# Side-chain replacements in a minibinder for a bacterial UspA domain-containing protein

Target, a bacterial UspA domain-containing protein: MGYTSIVCGVTGSAHAQKAALEAAVLAKRDNAKLTYVYAVDVGFLRGSVGGMSTGIAGEGLERLGEHILTYAEQLAQSQGVSPKKIVRRGAALEVLKQVVLEEKADLLVLGHEEQTFFEKALFKGEVEDHIEELKQQTGTEVTVIQ

Starting minibinder: SAREETKAYILEDAFGVFIRMLKAGDFEGIEHFRDVLDFVELLIDELGDEEARRLLREVRRLVDDPAARTPEEVERVVRALEEYLDRKMRELRQ

Modelled complex:
Amino acid sequence: MGYTSIVCGVTGSAHAQKAALEAAVLAKRDNAKLTYVYAVDVGFLRGSVGGMSTGIAGEGLERLGEHILTYAEQLAQSQGVSPKKIVRRGAALEVLKQVVLEEKADLLVLGHEEQTFFEKALFKGEVEDHIEELKQQTGTEVTVIQ
Amino acid sequence: SAREETKAYILEDAFGVFIRMLKAGDFEGIEHFRDVLDFVELLIDELGDEEARRLLREVRRLVDDPAARTPEEVERVVRALEEYLDRKMRELRQ
């Protein structure tokens, strides 16, 4: 009945950090593999601003993601868990799907702010469909930490 | 729009990192944070958020000038960042 592979989508938000801690607690409980992922989505930038290209913006986001995942790793280590950390370029939902499949995750953990973001980014009320689509395509359980 | 909300969430992530760094007194690798500050400035320009721009200048000042890093100044900047984030999170939840 325990989980074997847990993926947590992590940002710097308070609920994402709480989700990272909760995922570590579950991973320790079940002796599961734990993976933290930060998606580097540069598709939101239209062209350069002030001479900065999408390549440079992607590098900045990667460094930001590395810092965010380092803080999440510290939380996991406080629980006796050594997580895998993934910073990956791509649209956030697609990165989550990729990582869940690659890690053969049976649980995906998200924070409330990430759920709200997907709801707004995917147009009124269709967030449920996309989370359900992710569940259907991967067979993975999804838990949102409030 | 979805693109504008994505930018706002990324800005909030960045400000969260700055808050944690400042509270911990972790100025190790100051040059590492300068690259992040440059990226965040681009993001703020895209958003047109003058309050965020003012806050970024405060963070950059603390990064660039060790003499400015008095406990009182660090606490003031942290509080200002936290207040900004509290307002933005309320806006995004609506």
């Amino acid at each position: 009945m325990g989980y074997t592979s847990i993926v947590c989508g992590v940002t710097g938000s308070a609920h994402a950090q709480k989700a990272a801690l909760e995922a570590a607690v579950l991973a320790k409980r079940d002796n599961a593999k734990l993976t933290y992922v930060y998606a580097v989505d540069v598709g939101f930038l239209r062209g350069s601003v002030g001479g900065m290209s999408t390549g440079i913006a992607g590098e900045g986001l990667e460094r930001l993601g590395e810092h965010i995942l380092t803080y999440a790793e510290q939380l996991a280590q406080s629980q006796g868990v050594s997580p895998k950390k993934i910073v990956r370029r791509g649209a956030a939902l697609e990165v989550l799907k990729q990582v869940v499949l690659e890690e053969k995750a049976d649980l995906l953990v998200l924070g409330h702010e990430e759920q709200t973001f997907f709801e707004k980014a995917l147009f009124k009320g269709e967030v449920e469909d996309h989370i359900e689509e992710l569940k259907q395509q991967t067979g993975t359980e999804v838990t949102v930490i409030q | 729009s979805a693109r504008e909300e994505t930018k706002a969430y990324i800005l909030e992530d960045a400000f969260g990192v700055f808050i944690r760094m400042l509270k911990a007194g972790d100025f190790e690798g100051i040059e590492h944070f300068r690259d992040v500050l440059d990226f965040v400035e681009l993001l703020i320009d895209e958003l047109g958020d003058e309050e965020a721009r003012r806050l970024l200048r405060e963070v950059r000042r603390l990064v660039d000038d060790p003499a400015a890093r008095t406990p009182e100044e660090v606490e003031r900047v942290v509080r200002a960042l936290e207040e900004y984030l509290d307002r933005k999170m309320r806006e995004l939840r609506q």

Every structure and binding outcome described here came from computation, and none was measured in an experiment.

## Trial 1: Phe39→Asn

Replacing Phe39, in the binder's second helix, with asparagine made predicted binding far weaker than that of the starting design, which remained the current lead. The phenyl ring had rested against target Ala57, Gly60 and Leu61, whereas the variant could not be placed reliably. A small polar amide was probably a poor cover for this nonpolar surface.

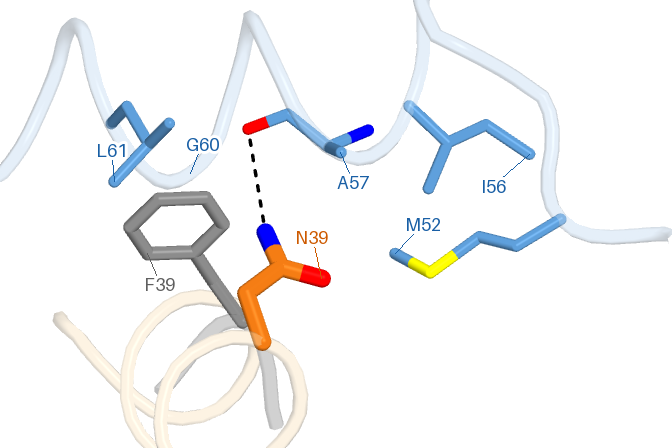
Phe39→Asn near target Ala57, Gly60 and Leu61, with the old side chain gray, the new one orange and target residues blue. Dashes in these pictures mark polar contacts in a single prediction; some don't hold up in repeat predictions, and the text doesn't count them.

## Trial 2: Arg3→Val

Valine in place of Arg3, in the binder's first helix, came out far behind in the prediction. Although close to the like-charged target Arg46, the arginine had lain against target Phe44 and hydrogen-bonded to the backbone of Gly43 and Phe44. The variant's binding mode was uncertain, but valine has neither that reach nor a side-chain hydrogen-bond donor.

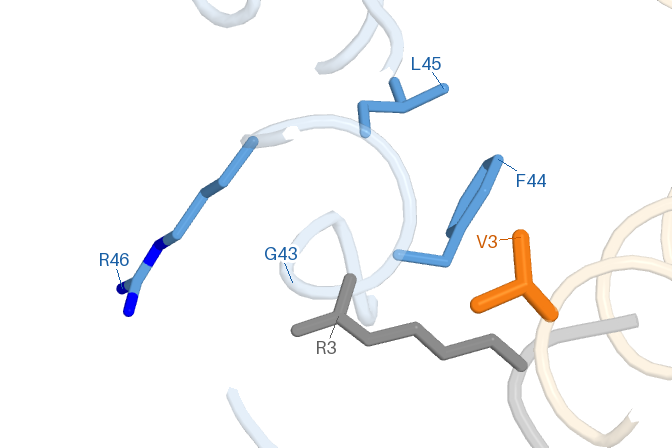
Arg3→Val beside target Gly43, Phe44 and Arg46.

## Trial 3: Asp13→Thr

Predicted binding was weaker with Asp13→Thr in the binder's first helix. The aspartate had hydrogen-bonded to the backbone of target Gly12 and touched Ile68. No dependable complex emerged with threonine, whose hydroxyl may have been a poor substitute for a carboxylate as an acceptor.

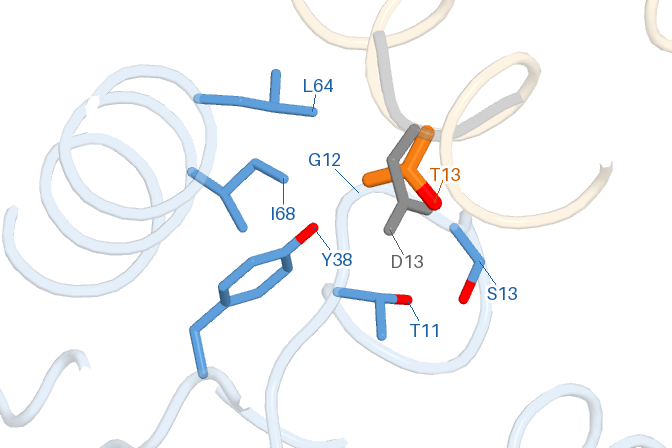
Asp13→Thr overlaid on the earlier design's pose, near target Thr11, Gly12 and Ile68.

## Trial 4: Arg3→Leu

The binder carrying Arg3→Leu came out behind in the prediction, though by less than the valine variant. Its position on the target was also unresolved. Leucine might have retained more contact with target Phe44, but neither aliphatic residue could supply arginine's hydrogen bonds to the target backbone.

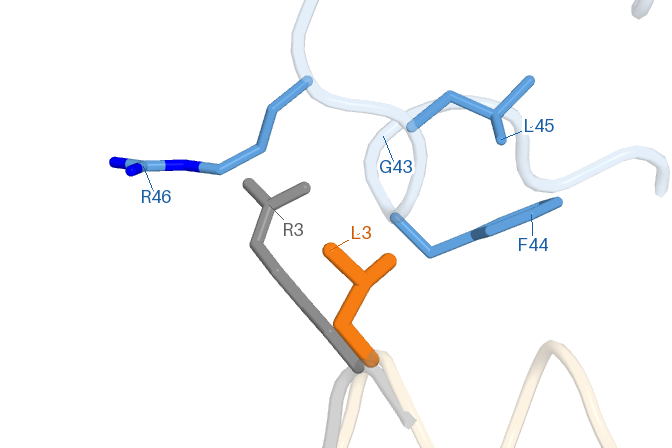
Arg3→Leu with target Gly43, Phe44, Leu45 and Arg46.

## Trial 5: Glu46→Asp

Shortening Glu46 to aspartate, in the binder's second helix, left predicted binding far weaker. The glutamate had only grazed target Val49, and the variant had no trustworthy placement. So faint a contact did not explain so large a loss, although the unchanged charge suggested that length or aspartate's lower helix propensity mattered.

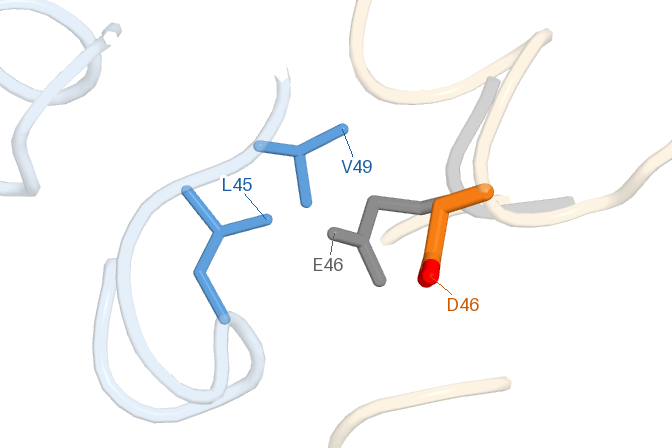
Glu46→Asp superimposed on the earlier design's pose, beside target Leu45 and Val49.

## Trial 6: Leu92→Glu

With Leu92→Glu in its fourth helix, the binder came out behind in the prediction. Leu92 had hydrogen-bonded through its backbone to target Lys120, and the variant's docking was uncertain. Glutamate has the same backbone groups, so that bond offered no explanation; the added charge may have been unwelcome.

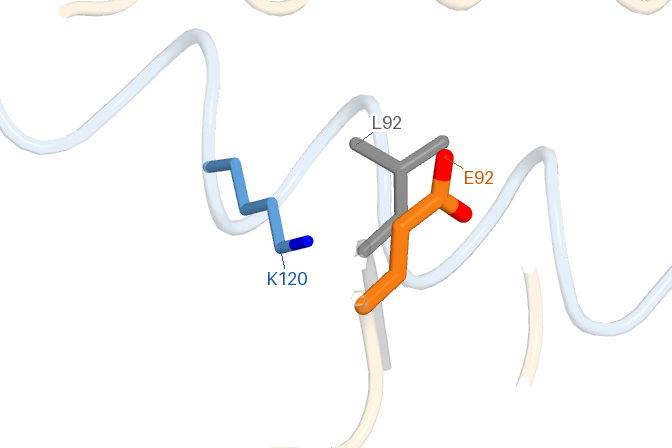
Leu92→Glu next to target Lys120.

## Trial 7: His32→Asp

His32→Asp, in the binder's second helix, gave stronger predicted binding and was carried forward in the current lead. The backbone hydrogen bond from this position to target Arg63 persisted, and neighbouring binder Phe33 gained contact with target Leu64. A negative charge near the arginine plausibly helped, although no salt bridge from Asp32 appeared.

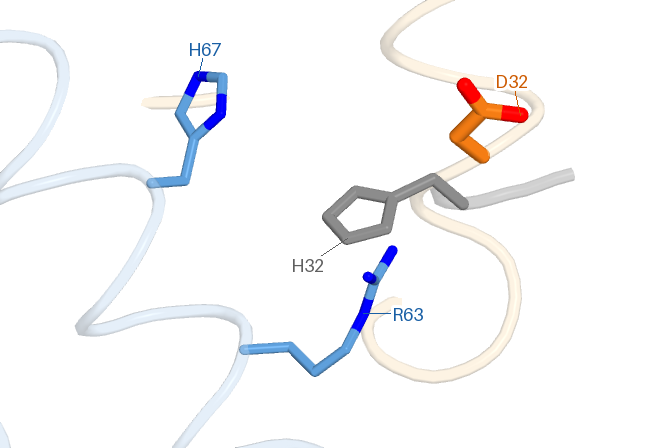
His32→Asp alongside target Arg63 and His67.

## Trial 8: Met21→Leu

Predicted binding was essentially unchanged by Met21→Leu in the binder's first helix, and methionine was kept. Both side chains leaned on target His67, suggesting that either nonpolar shape sufficed. A salt bridge between binder Glu5 and target Lys120 disappeared without evident cost.

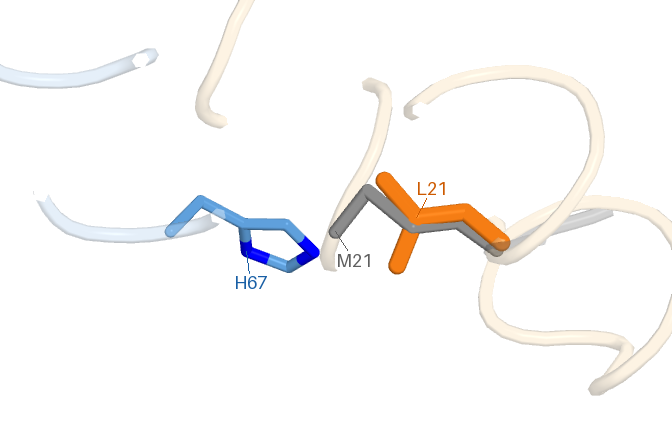
Met21→Leu at target His67.

## Trial 9: Tyr9→Val

Tyr9→Val, also in the first helix, came out level with the current lead in the prediction and was not adopted. Valine maintained the tyrosine's contact with target Phe117, so an aromatic partner seemed unnecessary. Elsewhere, binder Met89 met target His15, while binder Glu5 lost its salt bridge to target Lys120.

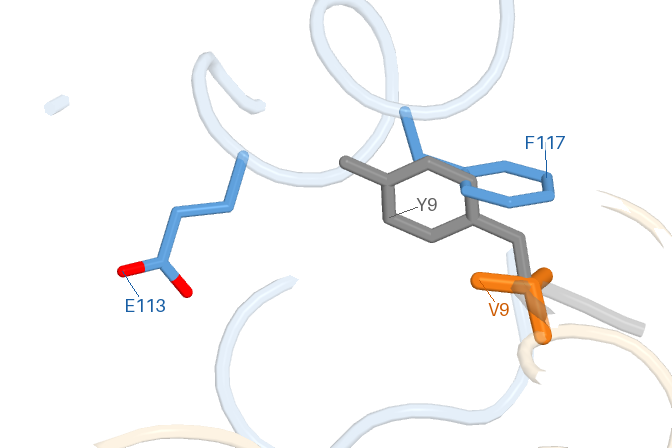
Tyr9→Val near target Glu113 and Phe117.

## Trial 10: Phe33→Leu

Exchanging Phe33 for leucine in the binder's second helix came out ahead in the prediction, and the replacement joined Asp32 in the current lead. Phenylalanine had contacted target Leu64 and His67; leucine contacted Arg63 and His67. The smaller nonpolar side chain may have fitted this face of the target helix more comfortably. Binder Met89 also gained contact with target Glu113.

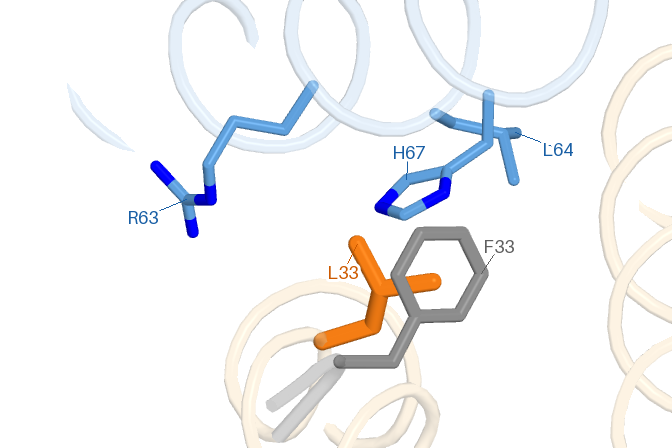
Phe33→Leu among target Arg63, Leu64 and His67.

## Trial 11: Leu42→Glu

Leu42→Glu, farther along the binder's second helix, weakened predicted binding. Leucine had nestled against target Val49, Gly50 and Met52, which glutamate scarcely reached. Binder Val36 and Leu43 lost their respective contacts with target Leu64 and Phe44, and the salt bridge from binder Glu5 to target Lys120 vanished. A carboxylate, costly to strip of water, probably suited this greasy loop poorly.

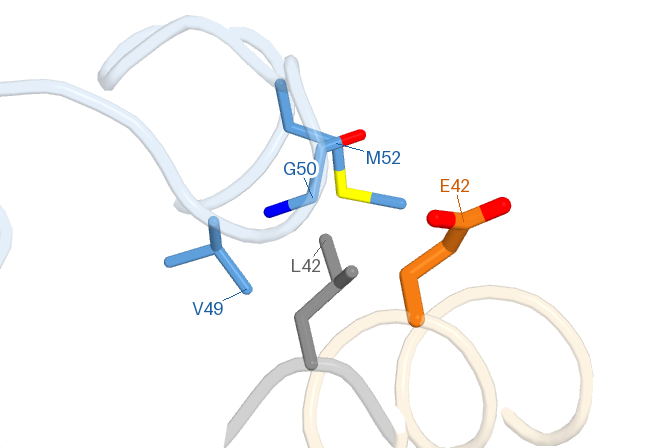
Leu42→Glu facing target Val49, Gly50 and Met52.

## Trial 12: Phe39→Lys

Lysine at binder position 39 fell far behind in the prediction. In the current lead, Phe39 was surrounded by target Phe44, Leu45, Val49, Met52, Ala57 and Leu61; lysine contacted only Ile56 and Ala57. Binder Leu42 and Glu46 lost their hold on target Val49, as did binder Met89 on target Glu113, though binder Arg3 gained a hydrogen bond to the backbone of target Arg46. Together with the asparagine result, this implied a pocket that favored a large hydrophobic occupant.

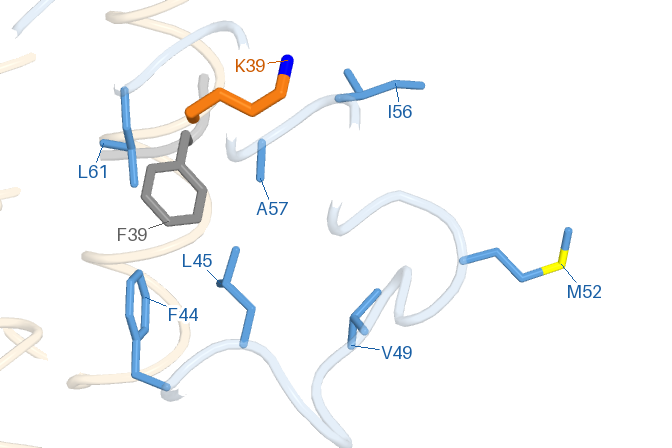
Phe39→Lys with target Phe44, Leu45, Val49, Met52, Ile56, Ala57 and Leu61.

## Trial 13: Glu91→Asp

Glu91→Asp, in the binder's fourth helix, made no appreciable difference to predicted binding and was not retained. Neither acid contacted the target consistently, which probably explained the tolerance. A new contact between binder Glu5 and target Phe117 brought no evident benefit.

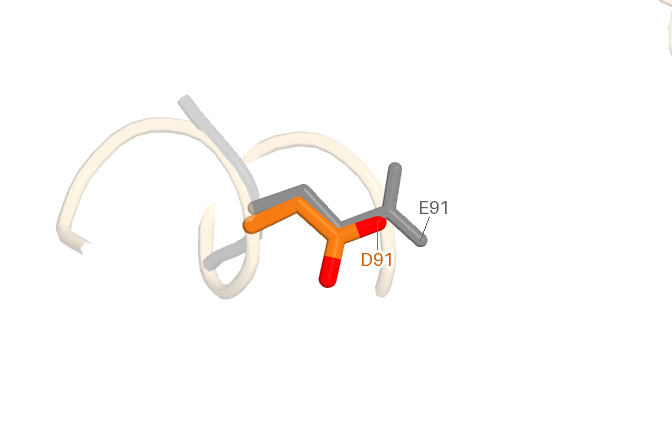
Glu91→Asp, with no target residue near enough to be drawn.

## Trial 14: Leu92→Val

The prediction put Leu92→Val about even with the current lead, so the binder kept its leucine. The backbone hydrogen bond to target Lys120 survived, although binder Met89 lost contact with target Glu113. Set beside the glutamate result, this suggested that nonpolar character mattered more here than exact size.

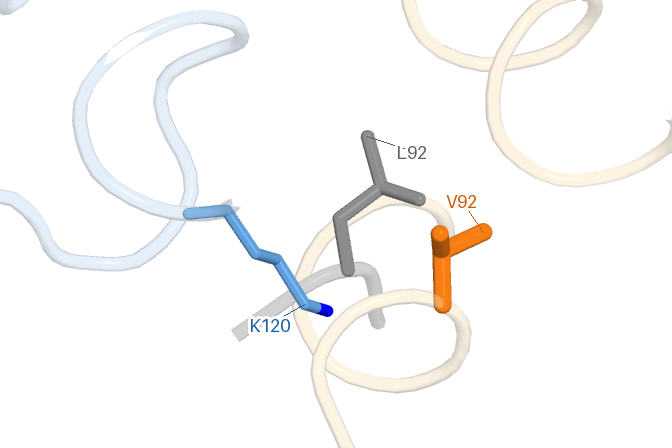
Leu92→Val beside target Lys120.

## Trial 15: Leu33→Arg

Predicted binding was far weaker when binder Leu33 became arginine. Leucine had sat against target Arg63 and His67, and the variant found no convincing orientation. A long cationic side chain may have been repelled by Arg63, at a position that had accommodated both nonpolar residues tried.

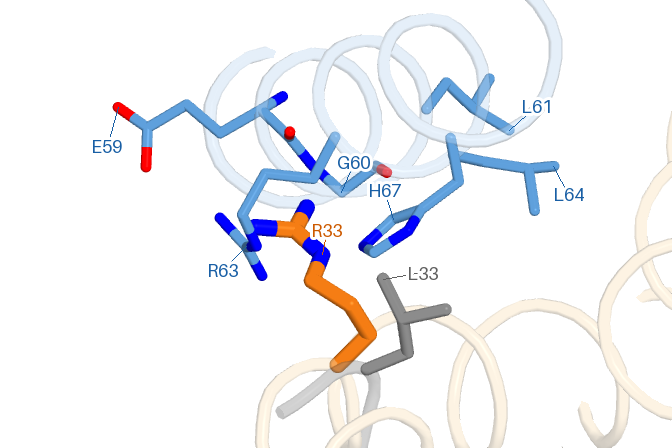
Leu33→Arg laid onto the earlier design's pose, near target Arg63, Leu64 and His67.

## Trial 16: Asp38→Tyr

Asp38→Tyr, in the binder's second helix, came out behind in the prediction. Aspartate had brushed target Met52, and tyrosine made equally slight contact with Ile56. Binder Asp13 gained contact with target Thr11, but binder Phe39 lost target Leu45 and Val49, and binder Leu42 also lost Val49. The bulky ring may have unsettled its neighbours' packing while adding little itself.

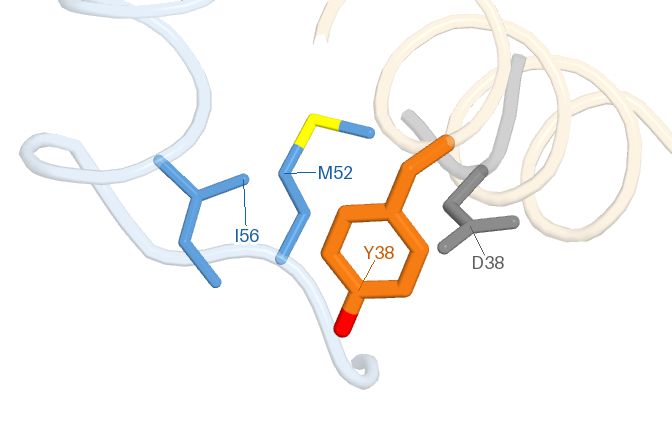
Asp38→Tyr near target Met52 and Ile56.

## Trial 17: Glu46→Ser

Serine in place of binder Glu46 gave weaker predicted binding. In the current lead, glutamate lay against target Val49 and hydrogen-bonded to its backbone; serine made only glancing contact. Binder Phe39 lost target Leu45 and Val49, and binder Val36 lost target Leu64. Binder Asp32 regained a backbone hydrogen bond to target Arg63, while binder Arg3 approached the like-charged target Arg46. Both serine and aspartate may have been too short to secure the Val49 loop, though this did not explain why aspartate cost more.

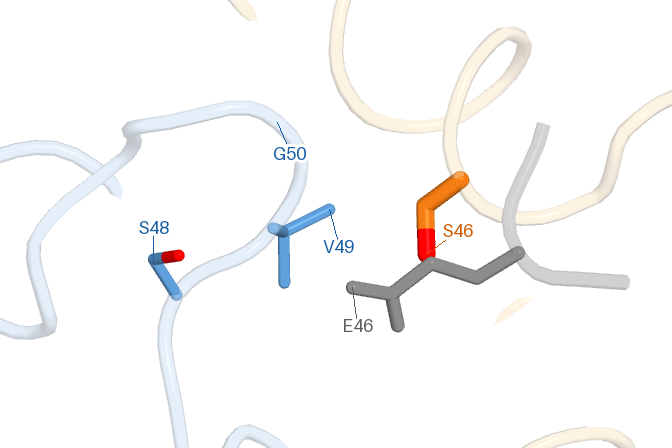
Glu46→Ser beside target Ser48, Val49 and Gly50.

## Trial 18: Arg93→Gln

Predicted binding held steady with Arg93→Gln in the binder's fourth helix, and the current lead stayed as it was. Arginine had skimmed target His15, His112, Glu113, Thr116 and Lys120, whereas glutamine skimmed only His112. These light contacts apparently contributed little, as did the salt bridge from binder Glu5 to target Lys120, which was again lost.

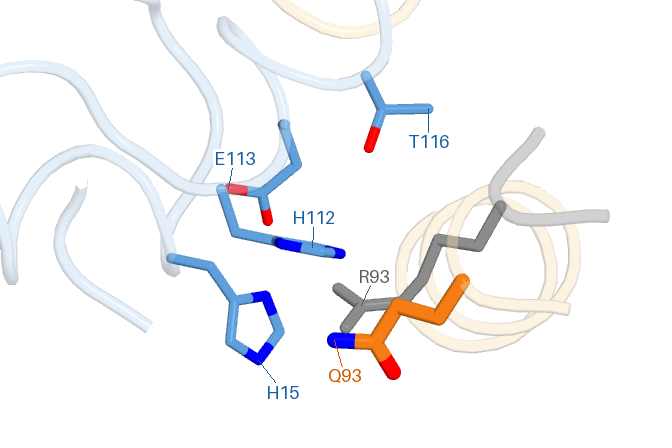
Arg93→Gln with target His15, His112, Glu113 and Thr116.

## Trial 19: Arg20→Ile

Arg20→Ile, in the binder's first helix, came out ahead in the prediction and was carried forward. Arginine had leaned on target Tyr71; isoleucine kept that contact and added Gly12 and Gln17. Binder Met21 and Ala24 also closed on Tyr71, and binder Asp26 hydrogen-bonded to it. The compact nonpolar side chain probably let the helix settle around this ring. That apparently outweighed the loss of binder Asp13's contact with target Ile68 and of the bonds from binder Glu5 and Leu92 to target Lys120.

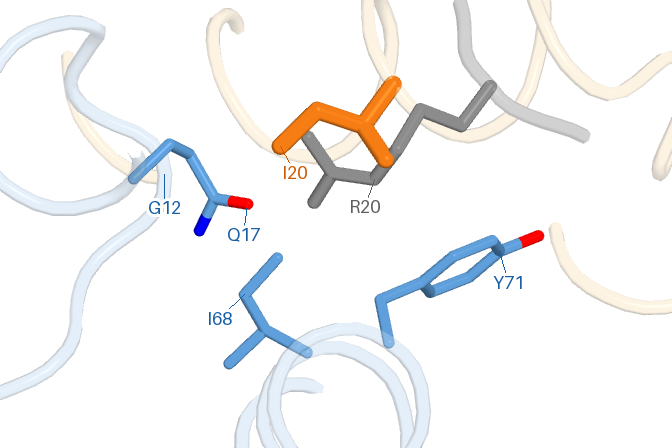
Arg20→Ile among target Gly12, Gln17, Ile68 and Tyr71.

## The resulting design

The best design combined His32→Asp, Phe33→Leu and Arg20→Ile. Its predicted binding was far stronger than that of the starting design, and its interface was modelled with confidence.

Final minibinder: SAREETKAYILEDAFGVFIIMLKAGDFEGIEDLRDVLDFVELLIDELGDEEARRLLREVRRLVDDPAARTPEEVERVVRALEEYLDRKMRELRQ

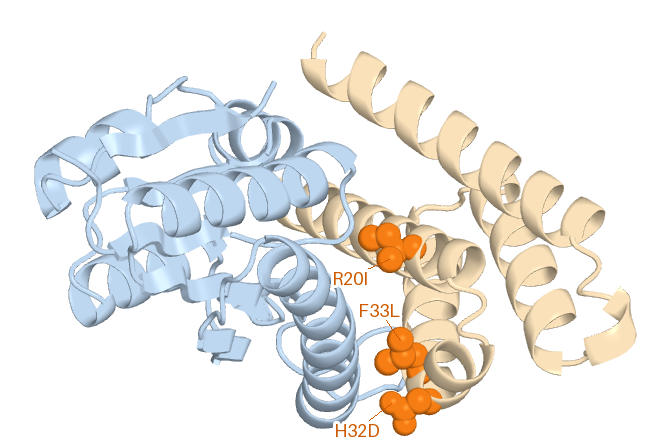
The whole final complex, with the target pale blue, the binder pale orange and the side chains that differ from the start as orange spheres.

## What the target wants from a binder

The predictions favored a hydrophobic core on the binder's second helix: phenylalanine at 39, among target Leu45, Val49, Met52, Ala57 and Leu61, and leucine at 42, against the loop from Val49 to Met52. Along the target helix bearing Arg63, His67 and Tyr71, they favored medium-sized nonpolar residues, namely leucine at binder position 33, isoleucine at 20 and methionine or leucine at 21.

Polar residues were preferred at particular places around this core. Binder Asp32 sat by target Arg63 and, in the final model, hydrogen-bonded to His67. Binder Asp13 and Glu46 reached the target backbone at Gly12 and Gly50, respectively. Binder Arg3 was preferred to aliphatic residues beside target Phe44, although its early hydrogen bonds were absent from the final model. Binder positions 9, 91 and 93 tolerated the replacements tried, and the salt bridge to target Lys120 seemed dispensable.

The predictions argued against polar or charged residues at binder position 39, an acid at 42 or 92, arginine at 33, a bulky ring at 38 and a shorter side chain at 46. Overall, they favored close nonpolar packing, bordered by polar side chains long enough to reach their partners.